The target is YaeQ family protein, from Motiliproteus.

Target sequence: MARGSRIFKLKLYLSDMDRHCYEQLDLTLAQHPSESEQRLLTRLLAFGLEYEPGLAFGGGVSSTDEAPIWLRNDFDEVQHWIEIGQPDLERLAKLHKRHPRLSLYAYGANAHRWWHQHQASLSALPKLRFYQLDNTVIETLSEGLRSGAEVQLNRQDDLLYLSVADKQAEMPLTRLLPEA

Starting template, a 75-residue minibinder: MIKVEKLKVEPRWIFAVRNGYMINVFKQGKTATIYVVKIGEAKDLEEVIEKMKEVVRKDYPDVKEIKVEVYENRR

Backbone model:
Amino acid sequence: MARGSRIFKLKLYLSDMDRHCYEQLDLTLAQHPSESEQRLLTRLLAFGLEYEPGLAFGGGVSSTDEAPIWLRNDFDEVQHWIEIGQPDLERLAKLHKRHPRLSLYAYGANAHRWWHQHQASLSALPKLRFYQLDNTVIETLSEGLRSGAEVQLNRQDDLLYLSVADKQAEMPLTRLLPEA
Amino acid sequence: MIKVEKLKVEPRWIFAVRNGYMINVFKQGKTATIYVVKIGEAKDLEEVIEKMKEVVRKDYPDVKEIKVEVYENRR
């Protein structure tokens, strides 16, 4: 049986009280066979946390010319590049140089270690907004992720209240850069 | 440390969409706060609030105080 990208049609209920951003979004996400469900969920959450009109998912995991999530103006100029995971630092520095806004959402069991290993290099990127999502929450909630799922993302005082189908969790939105 | 609260304890929040409102209920102790946000063409605010109070009392029978806050969606 041939294996291609898996399509997730999801409804995201976004209630971001910190930004006063409230949306009901019908989203289609393509999951490349090499993309874990944890990464897919992280992409979805980052999309909601950064949502503004015009925000879009970019190409698949194998595309280096497109962001996982990006905002472009009417002239296709990138205004915000949102990266997911633990990218190569040389690549991240190039993205930082090219684009006016750069955000990174790290996830996974090794995200804390990756941050400590590369803290000096990451901190040298003054425009970088760097967030780390709790691995246990992402693992737990990704188990409910399936096409047709309803996803709830509520934010108040940088505390996230999350629901994916019948699974619920709370976690802080942890911003590691810029330093407070 | 990041906290994860699975449903091993009582639920802390309710989410609903009704009549052009997005509604979040957060419970802390014996107080529940109903946050009502207008997200489109919306009507019957008082009816929505009273229905959500009924839901809160049914789902959180130990609640002693219900607070209501109403917002407009910022676009």

Everything below, structures and binding effects alike, was computed by models rather than measured, so experiments could tell a different story.

## Step 1: E72I/R75E

Two swaps fell near the binder's C-terminal end, both in a loop. E72 had no lasting contact with the target, while R75 only grazed target E23. Together, E72I/R75E was predicted to diminish binding, and the template stayed as it was. The model did not settle on a reliable arrangement for the variant, so its new contacts can't be read. One likely factor is charge: R75E set a negative side chain near the negative target E23, where a positive one had been. E72I came along with it, so the blame can't be divided.

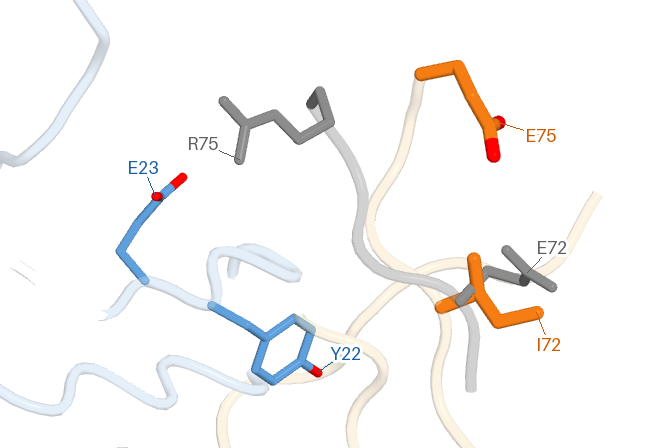
Close-up of R75E and E72I laid onto the earlier design's pose, with the old side chains in gray, the new ones in orange and target residues Y22 and E23 in blue. Dashes in these pictures mark polar contacts in a single prediction; the description keeps to bonds found in a majority of the models.

## Step 2: F15Y/N24Y

These swaps sat on neighboring strands of the binder. F15, on strand 2, packed against target Y13 and Q152. N24, on strand 3, hydrogen-bonded to target S15 and N154 and also rested against target M17. With both changed to tyrosine, predicted affinity fell, and the template was kept. The variant's pose was too uncertain to show what the tyrosines touched. A plausible reason is size: tyrosine is much bulkier than asparagine and may not fit where N24 made its polar contacts. The pair alone can't say which swap mattered more.

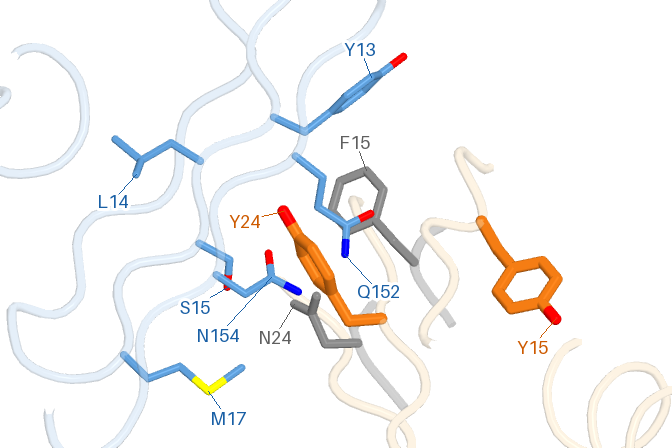
Close-up of N24Y and F15Y, with target residues Y13, L14, S15, M17, Q152 and N154.

## Step 3: V4L/F15I

V4 lay in a loop near the binder's N-terminus and held no steady contact with the target. F15 was again the strand 2 residue lying against target Y13 and Q152. V4L/F15I was predicted to diminish binding, so the template carried on unchanged. No trustworthy set of new contacts emerged. Isoleucine is greasy like phenylalanine but has no aromatic ring, which may have weakened the packing against Y13, although V4L could have contributed too.

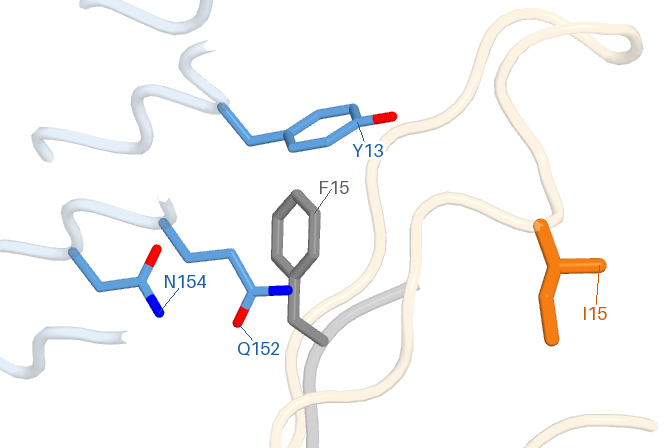
Close-up of F15I laid onto the earlier design's pose, with target residues Y13, Q152 and N154.

## Step 4: F15Y

This time F15Y was made alone, at the same strand 2 position facing target Y13 and Q152. The swap adds a single hydroxyl group to the ring. Even so, predicted affinity fell, and the template was not replaced. The contacts of Y15 could not be assigned with confidence. Since the ring itself was retained, the added hydroxyl is the likely culprit, perhaps because it found no good polar partner. The result also shows that F15Y was enough by itself to lower the prediction in step 2, leaving the share of N24Y open.

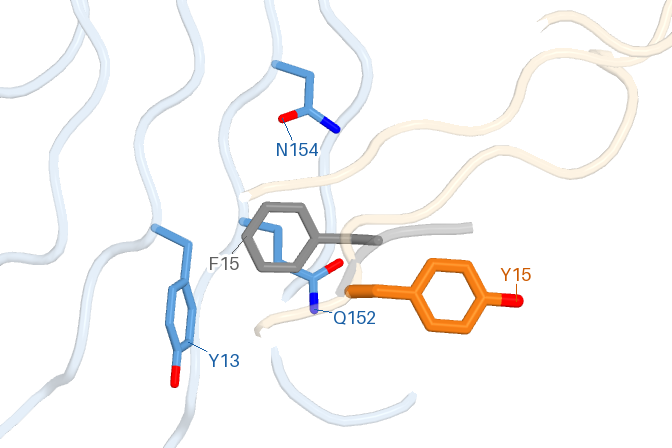
Close-up of F15Y laid onto the earlier design's pose, with target residues Y13, Q152 and N154.

## Step 5: V4A/F26Y

V4A trimmed the loop residue that had no steady target contact. F26Y changed a strand 3 residue that packed against target M17 and Y161. The pair was predicted to diminish binding, and the template stood. Again the modelled pose was not dependable enough to list new contacts. The hydroxyl of tyrosine may have sat poorly in a contact built on greasy and aromatic surfaces, but with V4A present that remains a guess.

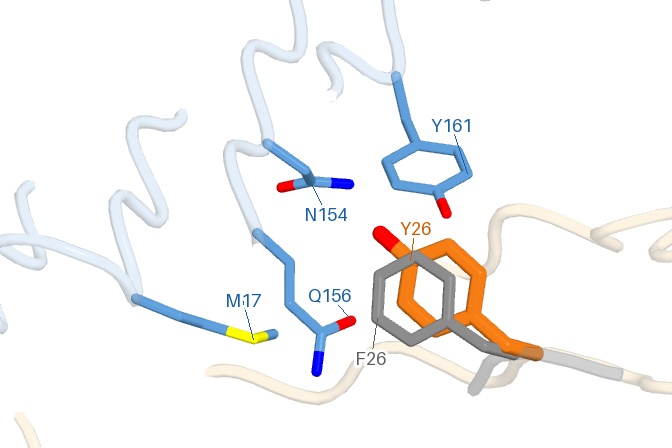
Close-up of F26Y laid onto the earlier design's pose, with target residues M17, N154, Q156 and Y161.

## Step 6: F15Q/N24A

F15Q replaced the aromatic ring against target Y13 and Q152 with a polar amide. N24A removed the side chain that hydrogen-bonded to target S15 and N154 and touched target M17. Predicted affinity fell for the combination, which was set aside in favor of the template. The placement of both new residues was uncertain. Alanine cannot form side-chain hydrogen bonds, so the loss of N24's polar contacts is a reasonable suspect. What F15Q did on its own could not be told from this pair.

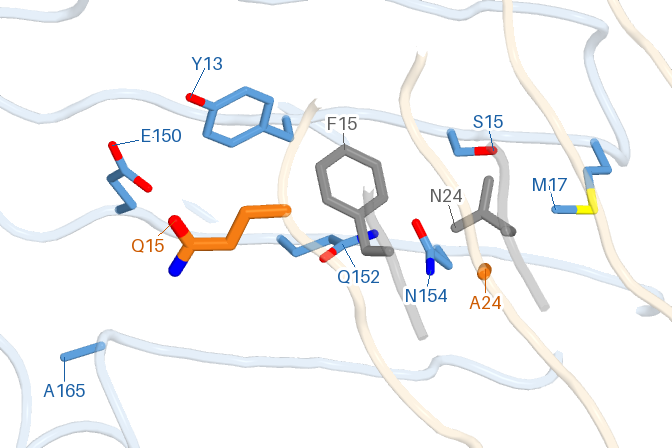
Close-up of N24A and F15Q, with target residues Y13, S15, M17, E150, Q152, N154 and A165.

## Step 7: W13Q

W13, at the start of strand 2, spread across target Y161, L162 and Q168. W13Q exchanged that large aromatic side chain for a smaller polar one. The swap was predicted to diminish binding, and W13 stayed in the template. The model gave no firm view of what Q13 touched. Glutamine has no broad ring to cover Y161 and L162, which probably explains the drop.

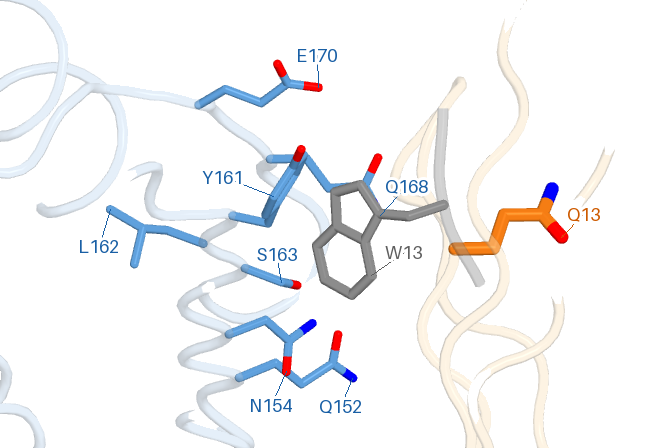
Close-up of W13Q laid onto the earlier design's pose, with target residues Q152, N154, Y161, L162, S163, Q168 and E170.

## Step 8: K51F/Y71R

Neither of these residues had a steady contact with the target: K51 sat on the binder's helix and Y71 on strand 5. K51F/Y71R was predicted to boost binding, and the double variant became the new template. F51 and R71 still made no steady target contact. The whole pose shifted, however, and N24 lost its packing on target M17. The contacts don't explain the gain; it may come from the binder's own fold or from the shift, and the two swaps can't be separated.

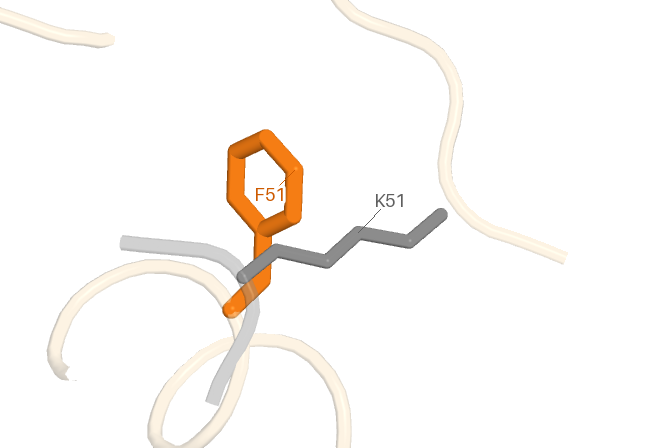
Close-up of K51F, with no target residue close enough to be drawn.

## Step 9: K6L/V37A

K6, on strand 1, formed a salt bridge with target E150. V37, on strand 4, packed on target Y22. With K6L/V37A in place, predicted affinity rose, and the pair was carried forward into the template. L6 now packed on target Y13, while the smaller A37 kept its contact with Y22. Elsewhere, K8 gained a hydrogen bond to target Q152, M22 packed on target L14, and N24 regained its contact with target M17. Greasy packing on an aromatic residue may have outweighed the lost salt bridge, though the effect belongs to the pair.

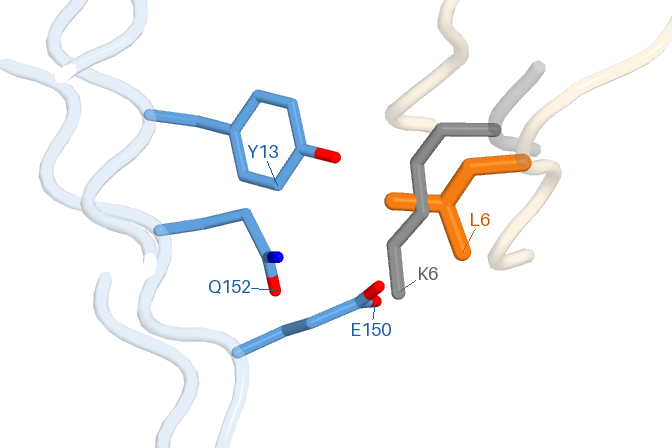
Close-up of K6L, with target residues Y13, E150 and Q152.

## Step 10: A37K

A37, the small strand 4 residue introduced in the previous step, rested on target Y22. A37K put a long, positively charged side chain there. Predicted affinity fell steeply, and A37 was retained. No reliable contacts could be read for K37. Both valine and alanine had packed on Y22 at this position, so the length and charge of lysine are the likely problem.

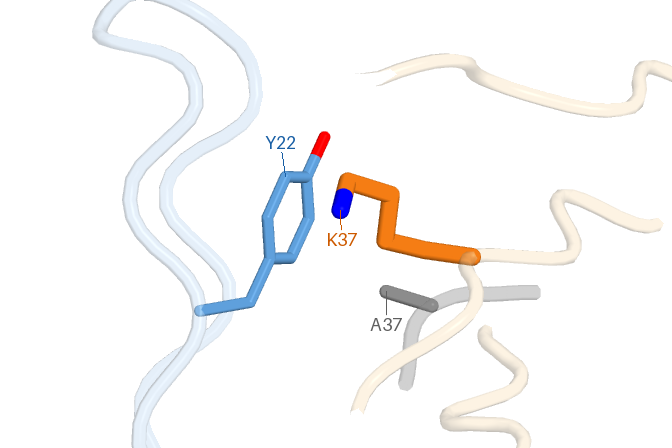
Close-up of A37K, with target residue Y22.

## Step 11: F15I/R71S

F15 still packed on target Y13 and Q152, and R71 on strand 5 had by now come to lie against target Y22. F15I/R71S shortened both side chains. The outcome was a predicted loss of binding, and neither swap entered the template. I15 held on to Q152 but no longer packed on Y13, and S71 made only slight contact with Y22. Less side chain against two aromatic target residues would fit the decline, with the shares unknown.

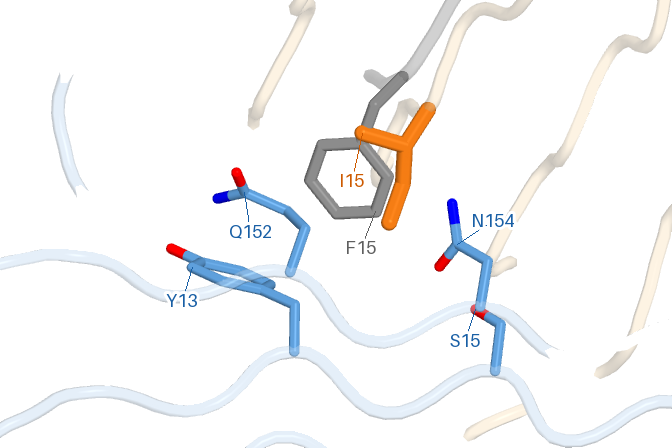
Close-up of F15I, with target residues Y13, S15, Q152 and N154.

## Step 12: R74K

R74, in the C-terminal loop, packed on target H20 and shared a backbone-to-backbone hydrogen bond with it. R74K exchanged one positive side chain for another. Predicted affinity hardly moved, and the template kept its arginine. K74 preserved both the packing and the backbone bond, which fits a swap that conserved the charge.

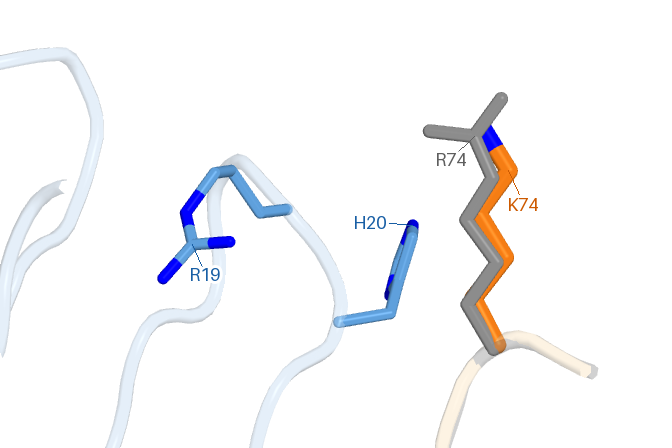
Close-up of R74K, with target residues R19 and H20.

## Step 13: R12T

R12, in the loop before strand 2, formed a salt bridge with target E170. R12T removed the charge and much of the length. Binding was predicted to stay about level, so the template was not changed. T12 had no steady target contact, and K8 also lost its hydrogen bond to target Q152. The salt bridge therefore seems to have added little to the prediction in this setting.

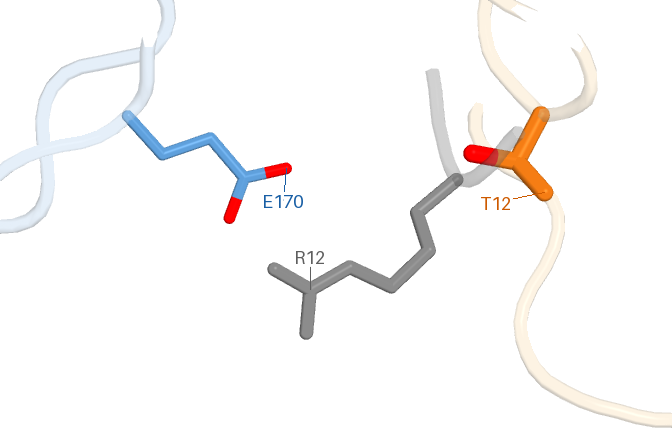
Close-up of R12T, with target residue E170.

## Step 14: F15Q

F15Q came up again, now alone and on a changed template, where F15 packed on target Y13 and Q152. It was predicted to boost binding strongly, and Q15 joined the template. Q15 kept the packing on both residues and added hydrogen bonds to the backbone of target Y13 and to target S15 and N154. Some contacts disappeared: K8's hydrogen bond to target Q152, M22's packing on target L14 and I39's on target Q24. The amide probably satisfied polar groups that phenylalanine could not. The fall in step 6 came with N24A and on an earlier template, so the two results need not conflict.

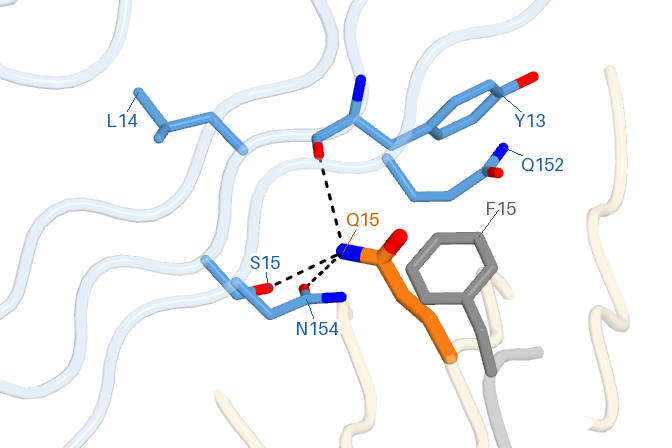
Close-up of F15Q, with target residues Y13, L14, S15, Q152 and N154.

## Step 15: F26W

F26, on strand 3, packed on target M17, Q156 and Y161. F26W enlarged the aromatic side chain. The prediction was essentially unchanged, and F26 remained in the template. W26 kept all of those contacts, also reached target N154 and formed a hydrogen bond to Q156. The extra contacts brought no visible return, perhaps because phenylalanine already filled the site well enough.

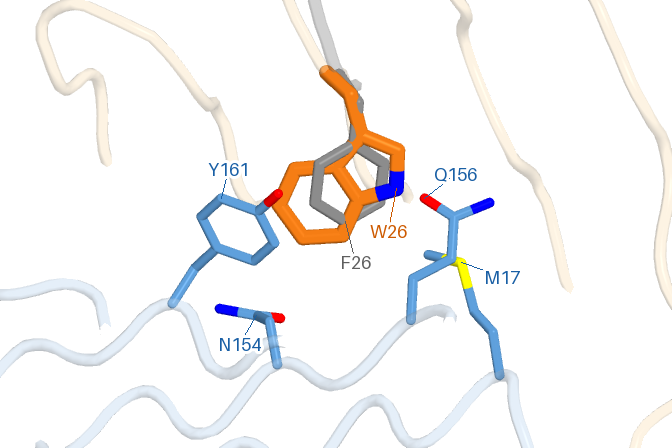
Close-up of F26W, with target residues M17, N154, Q156 and Y161.

## Step 16: R18I

R18 sat on strand 2 without a steady target contact. R18I replaced its charge with a branched, greasy side chain. Predicted affinity rose, and I18 was carried into the template. It made no steady target contact either, so the interface offers no explanation. Isoleucine is well suited to strands, and a steadier binder fold is one possibility.

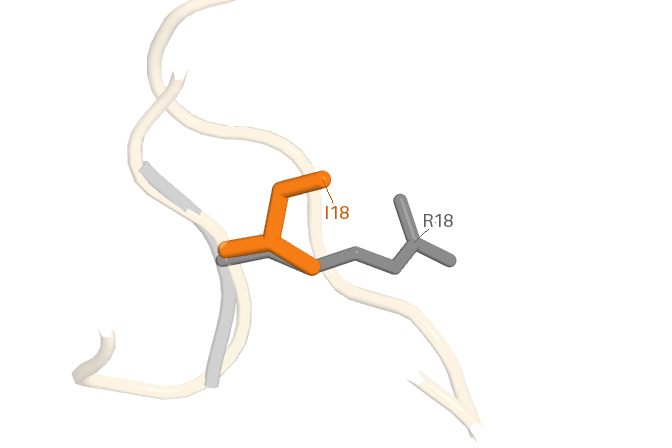
Close-up of R18I, with no target residue close enough to be drawn.

## Step 17: L6K/Q15F

This step returned two positions to their starting residues. L6 packed on target Y13; Q15 packed on target Y13 and Q152 and hydrogen-bonded to Y13's backbone, S15 and N154. L6K/Q15F was predicted to diminish binding severely, and the template held. K6 regained the salt bridge with target E150, and F15 kept its packing but lost the hydrogen bonds. W13 picked up target N154 but lost L162, M22 reached target S15, R71 met target Y22, and K8 no longer packed on Q152. The restored salt bridge apparently did not make up for the lost polar contacts and L6 packing, though the two swaps can't be weighed separately.

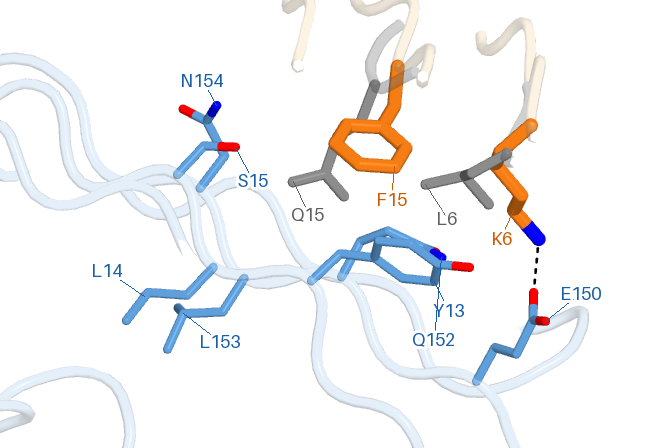
Close-up of Q15F and L6K, with target residues Y13, L14, S15, E150, Q152, L153 and N154.

## The final design

The overall best was the template from step 16, carrying K6L, F15Q, R18I, V37A, K51F and Y71R. Its predicted binding was far stronger than that of the start.

Final sequence: MIKVELLKVEPRWIQAVINGYMINVFKQGKTATIYVAKIGEAKDLEEVIEFMKEVVRKDYPDVKEIKVEVRENRR

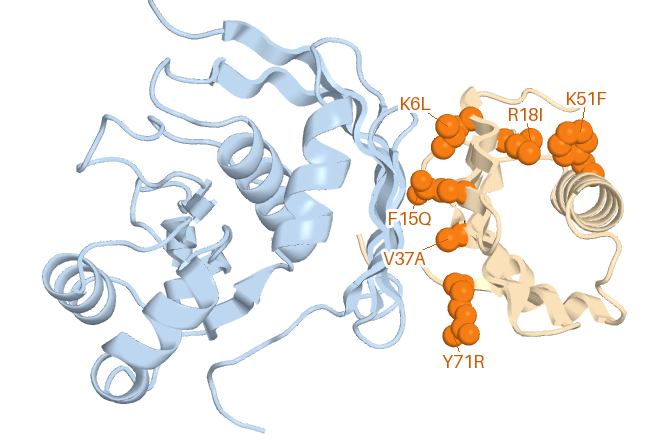
The whole final complex, with the target in pale blue, the binder in pale orange and the side chains that differ from the start as orange spheres.

## What this target wants from a binder

The predictions favor a binder that meets the target's strands with a mix of aromatic packing and well-placed polar groups. Position 15 is the clearest case. Glutamine there can both pack on target Y13 and Q152 and hydrogen-bond around them; phenylalanine was weaker, and tyrosine weaker still on the starting template. Isoleucine also did poorly, though always beside another swap. Keeping N24 looks wise, since it bonds to target S15 and N154, but its replacements were only tried together with changes at position 15.

Position 13 favors tryptophan, which covers target Y161 and L162; glutamine lost ground. Position 26 accepts phenylalanine or tryptophan against target M17 and Y161, while the case against tyrosine is clouded by V4A. Position 37 calls for something small and uncharged against target Y22, and lysine should be avoided. At position 6, leucine on target Y13 looks preferable to lysine paired with target E150, although both tests included a second swap.

Charge matters unevenly. Position 74 tolerates arginine or lysine beside target H20, and the salt bridge from R12 to target E170 appears dispensable. A negative residue at position 75, near target E23, is best avoided, with the caveat that E72I accompanied that test. Finally, R18I and K51F/Y71R were predicted to help without new direct contacts, so positions away from the interface deserve attention even when the reason stays unclear.